Client: What surface does this 67-residue minibinder cover? The target is the phosphocarrier protein HPr from Fibrobacterota.

Target sequence: MITKIFTVSNKLGIHARPAGMIVDITGQAKSDVSIVFEGSKANAKSILNVMMLAIPAGSEVKFEIDGDDEELVVQQLEKLFDDHFNEEPC

Starting binder: MSRREQVEELVEELIAELRRRFAPHRIASYIAALRSIAEKLLAIFPIVEDIKNYLRMIFEVILGDER

Consultant: It is a largely hydrophobic patch of helices and adjoining loops. All structures and effects on binding here come from computed models of the complex, not from measurements.

Client: What about the binder mutations Y to H at position 54 and M to H at position 57?

Consultant: Both sit in helix 3, with unknown contacts because the starting binder has no reliable placement. Predicted affinity is lower. The variant's placement is also uncertain, so contacts cannot say why.

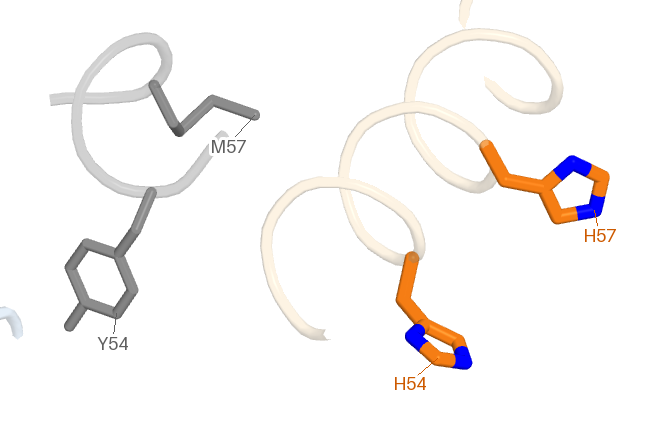
Y to H at position 54 and M to H at position 57, with old side chains overlaid in gray and new ones in orange; target residues, otherwise blue, are too distant to appear. The close-ups each come from a single predicted structure, whose polar contacts are dashed; the text goes by what most predictions agree on, which may be fewer bonds.

Client: And K to G at position 40?

Consultant: This helix 2 lysine has no dependable contacts to assess. Computed binding goes down. Docking stays unresolved, though glycine may loosen the helix.

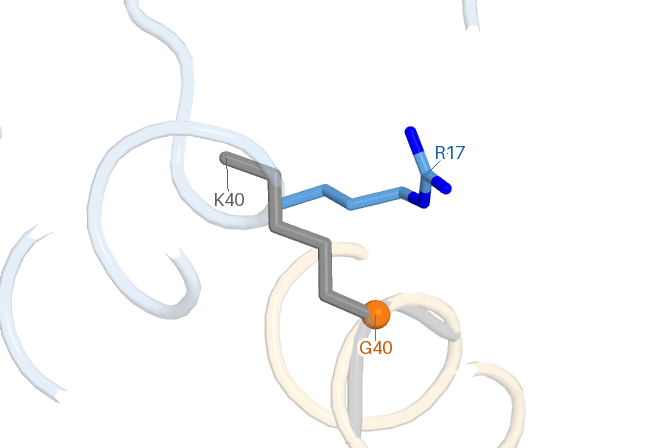
K to G at position 40, overlaid near target R17.

Client: I to V at position 37, with F to T at position 45?

Consultant: These lie in helix 2 and the following loop, their partners uncertain. The pair is predicted to be harmful, with no trustworthy interface to explain it.

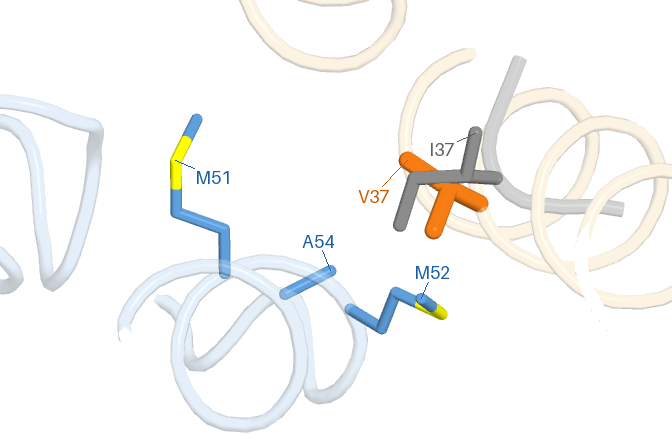
I to V at position 37, with target M51, M52 and A54.

Client: What does M to E at position 57 do?

Consultant: The methionine's contacts are unknown. Predicted binding is greatly improved, and this becomes the parent sequence, the basis for subsequent mutations and comparisons. The glutamate rests against target H15 and A16, hydrogen bonding to H15 and the A16 backbone. Its carboxylate probably anchors the binder by accepting hydrogen bonds far better than methionine can.

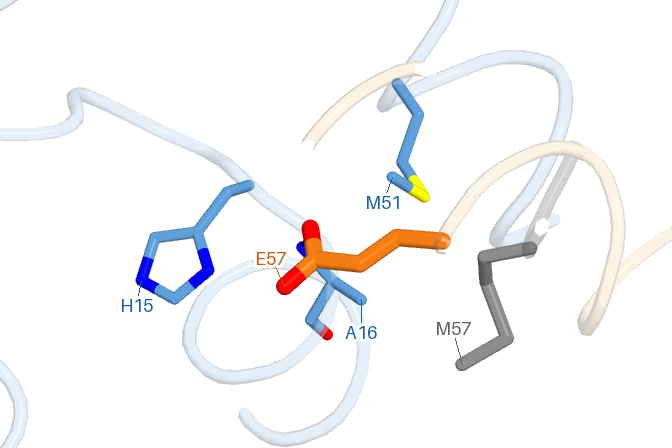
M to E at position 57, with target H15, A16 and M51.

Client: How about E to T at position 57, plus V to F at position 61?

Consultant: Binder E57 holds those hydrogen bonds, while V61 in helix 3 meets target I47 and L48. Computed binding goes down sharply. T57 touches target A16 and M51, and F61 adds M51, but position 57's hydrogen bonds vanish. Extra packing apparently cannot replace them, though either mutation could contribute.

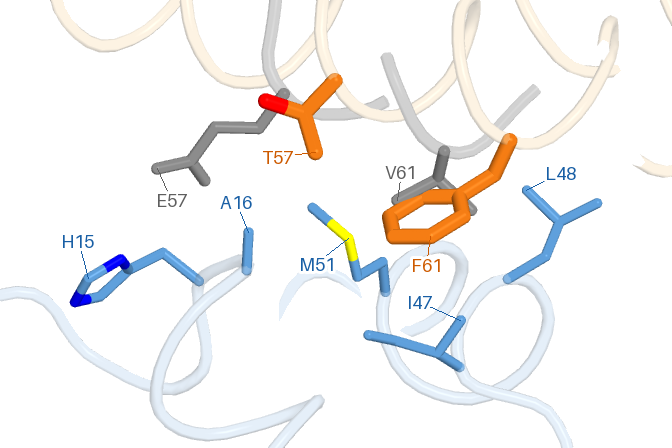
V to F at position 61 and E to T at position 57, with target H15, A16, I47, L48 and M51.

Client: L to N at position 41?

Consultant: This helix 2 leucine only grazes target A54. Predicted affinity is much lower, and the binder loses its defined placement. So faint a contact hardly explains that; perhaps leucine supports the binder's own core.

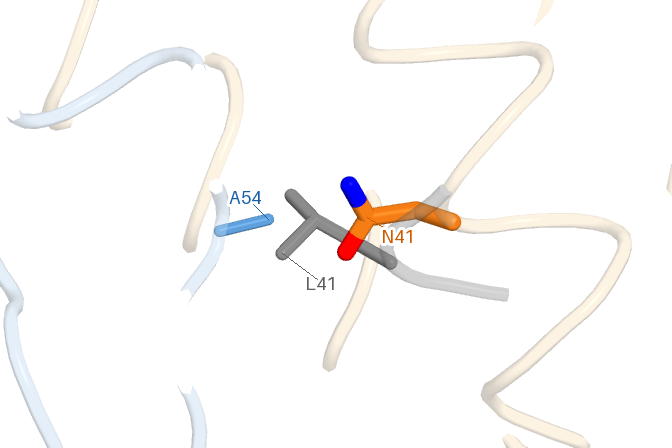
L to N at position 41, beside target A54.

Client: E to D at position 57, together with I to P at position 58?

Consultant: The glutamate engages target H15 and A16, and its neighbor lies against target M51. Predicted binding is severely reduced, leaving no credible docking. Aspartate may fall short of its partners, and proline may disrupt helix 3; these effects cannot be separated.

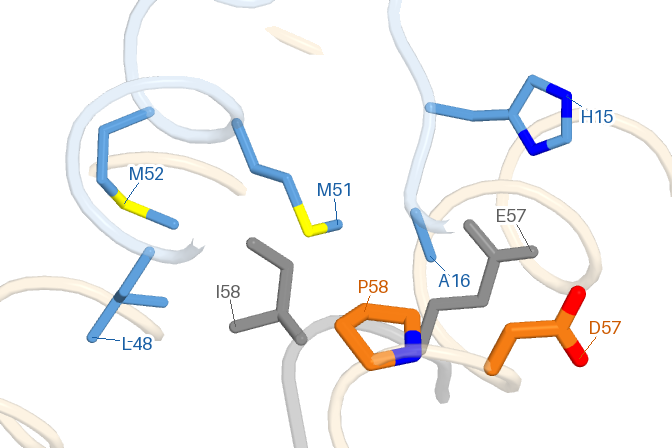
E to D at position 57 and I to P at position 58, with target H15, A16, L48, M51 and M52.

Client: F to L at position 45, with D to Y at position 50?

Consultant: Binder F45 leans on target P56, while D50 in helix 3 brushes target L12. The combination is predicted to be very harmful. Placement becomes uncertain, possibly through losing the loop's ring or adding bulk at position 50.

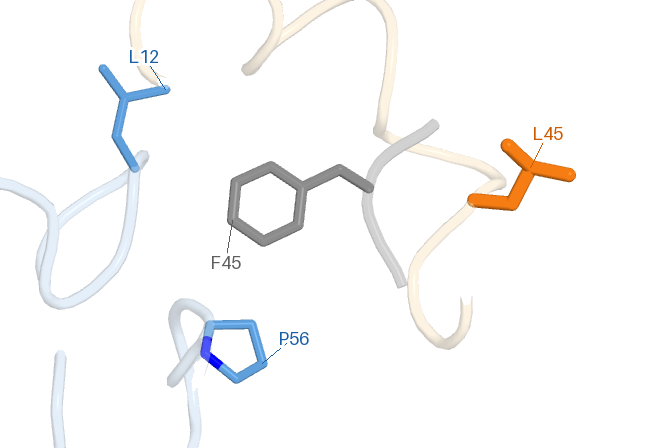
F to L at position 45, overlaid on the parent's pose beside target L12 and P56.

Client: F to Y at position 45, with V to M at position 61?

Consultant: The phenylalanine contacts target P56, and the valine target I47 and L48. Computed binding goes down. Y45 hydrogen bonds to the target's L12 backbone, while M61 keeps only I47, and binder I62 picks up L48. Methionine may fit that surface less well than compact valine.

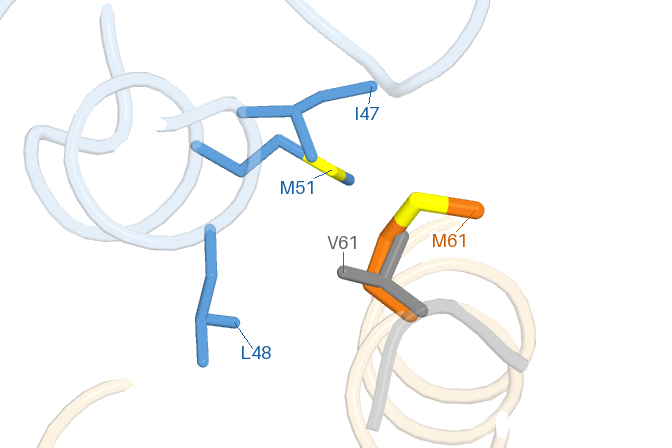
V to M at position 61, with target I47, L48 and M51.

Client: What happens with E to K at position 57?

Consultant: The glutamate bonds to target H15 and the A16 backbone. Predicted affinity is far lower, with no dependable placement. Lysine reverses the charge and cannot accept those hydrogen bonds, which supports the idea of a carboxylate anchor.

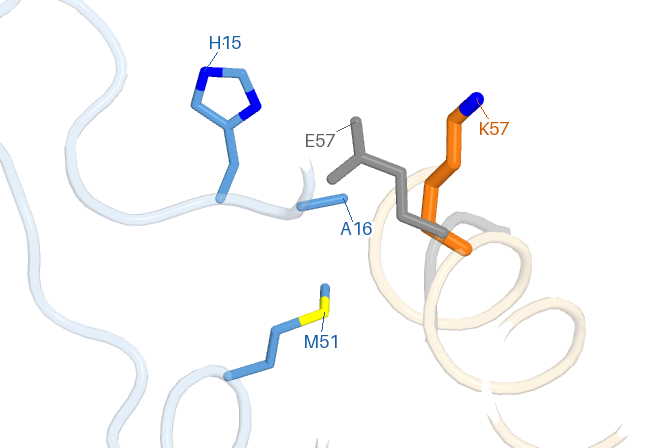
E to K at position 57, with target H15, A16 and M51.

Client: And F to Y at position 45 alone?

Consultant: The old ring rests on target P56. Predicted binding is improved, and Y45 joins the parent sequence. It only skims target L12, I55 and P56, so the reason is unclear, though a hydroxyl may suit these loops. The result suggests that M61 is the liability in the earlier pairing.

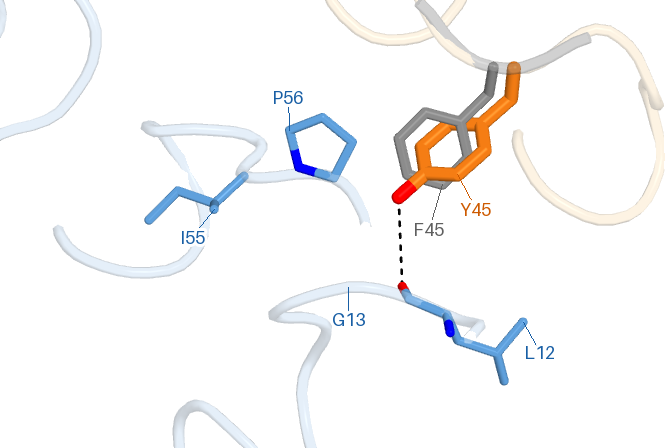
F to Y at position 45, with target L12, G13, I55 and P56.

Client: I to L at position 37?

Consultant: The isoleucine spans target M52 and A54. This mutation is predicted to be harmful. Leucine retains M52 but loses A54, suggesting that shape matters even at equal size.

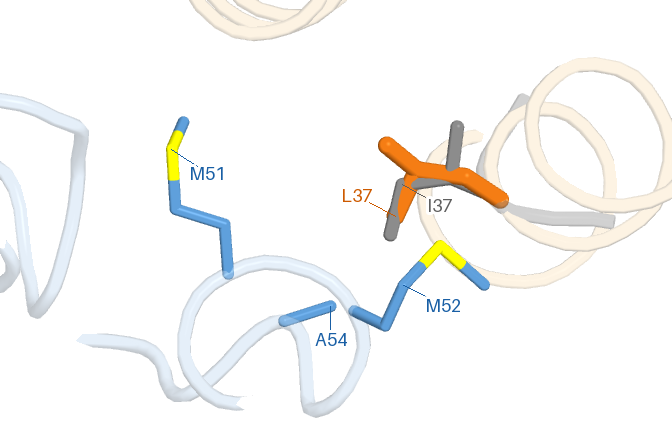
I to L at position 37, with target M51, M52 and A54.

Client: What about I to L at position 58?

Consultant: Here isoleucine sits against target M51. Computed binding goes down steeply. Leucine adds target M52, but binder I37 and I44 lose target A54, and binder K40 loses its hydrogen bond to the M52 backbone. The altered branching may push helix 2 out of position.

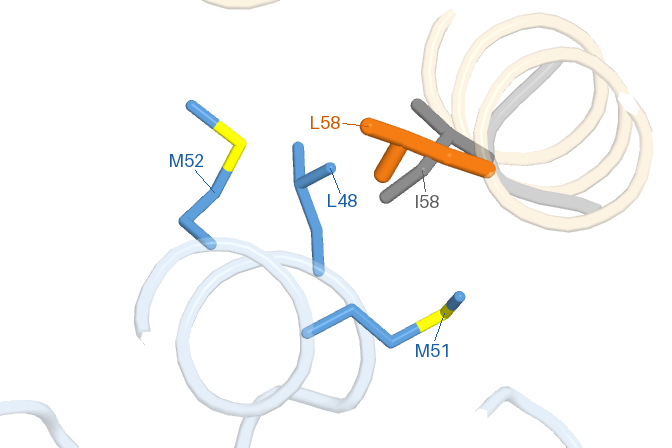
I to L at position 58, with target L48, M51 and M52.

Client: D to E at position 65, plus E to L at position 66?

Consultant: Neither helix 3 residue touches the target consistently. Predicted affinity is higher, and both mutations enter the parent sequence. E65 reaches target L48, L66 still lacks a lasting partner, and binder I37 loses target A54. Glutamate's extra length may help, but neither mutation is tested alone.

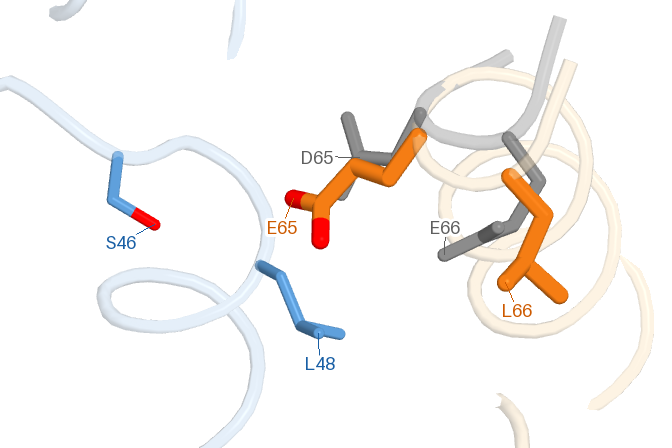
D to E at position 65 and E to L at position 66, with target S46 and L48.

Client: I to T at position 37, with I to G at position 44?

Consultant: In helix 2, I37 touches target M52, and I44 covers target A54 and P56. Computed binding goes up, so both mutations are kept. T37 retains M52, while G44 just brushes P56. Binder L41 gains target A54, and Y45 hydrogen bonds to the backbones of target L12 and I55, although binder K40 and I58 lose their respective links to target M52 and L48. Together, the smaller residues may let the loop settle closer.

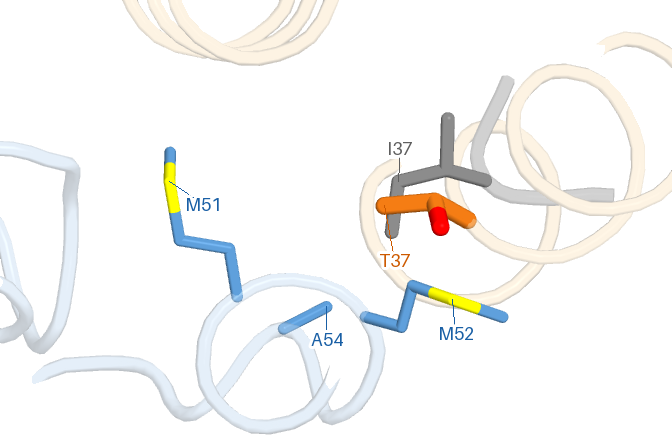
I to T at position 37, with target M51, M52 and A54.

Client: T to Y at position 37?

Consultant: The threonine lies against target M52. Predicted binding is strongly reduced. Tyrosine reaches target M51, M52 and A54, but binder L41 loses A54, and Y45 loses its hydrogen bond to target L12 and its packing against I55. The large ring probably wedges that region away.

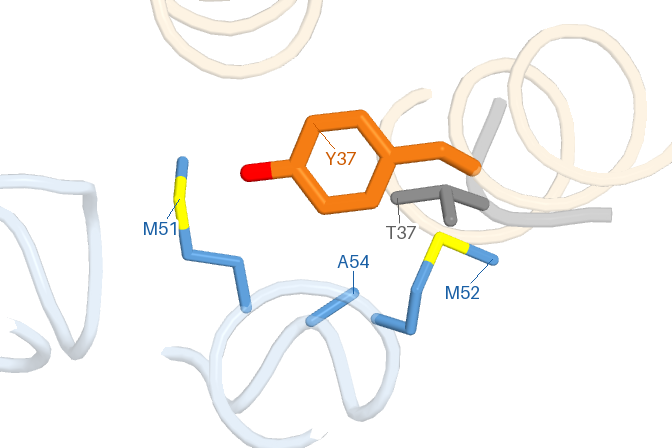
T to Y at position 37, with target M51, M52 and A54.

Client: Which design ranks highest overall?

Consultant: The one carrying T37, G44, Y45, E57, E65 and L66. Its interface is confidently modelled, and its predicted affinity is far higher than the starting binder's.

Final binder: MSRREQVEELVEELIAELRRRFAPHRIASYIAALRSTAEKLLAGYPIVEDIKNYLREIFEVILGELR

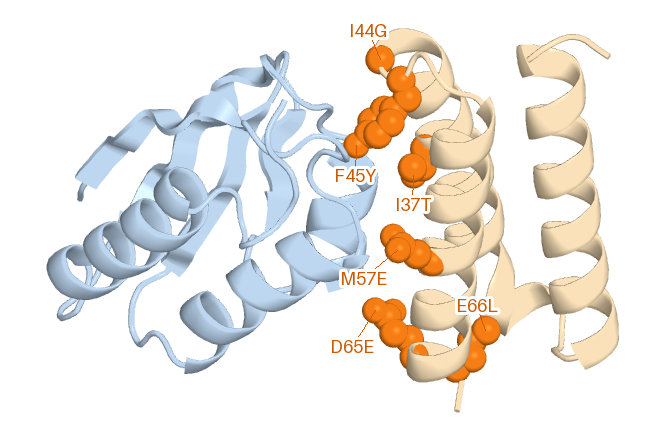
The final complex, with the target pale blue, the binder pale orange and side chains that differ from the start as orange spheres.

Client: So what does this target want from a binder?

Consultant: The predictions favor precise hydrogen bonds around a snug hydrophobic patch. The clearest preference is glutamate at binder position 57, facing target H15 and the A16 backbone. Tyrosine suits position 45, bonding to the backbones of target L12 and I55. Binder Y54 likewise bonds to the backbones of target I14 and M51, though no variant isolates its contribution.

For packing, the favored design sets binder Y30, V61, I62 and E65 around target L48, binder I58 against target M51, binder A33 and T37 against target M52, and binder L41 against target A54. Beta-branched side chains appear to suit positions 37, 58 and 61, with threonine at 37 supported only alongside glycine at 44.

The predictions argue against lysine or methionine at 57, asparagine at 41, leucine at 37 or 58, tyrosine at 37 and, less certainly, larger residues at 61. A side chain that touches more of the target can still lower predicted affinity, apparently by costing its neighbors their contacts.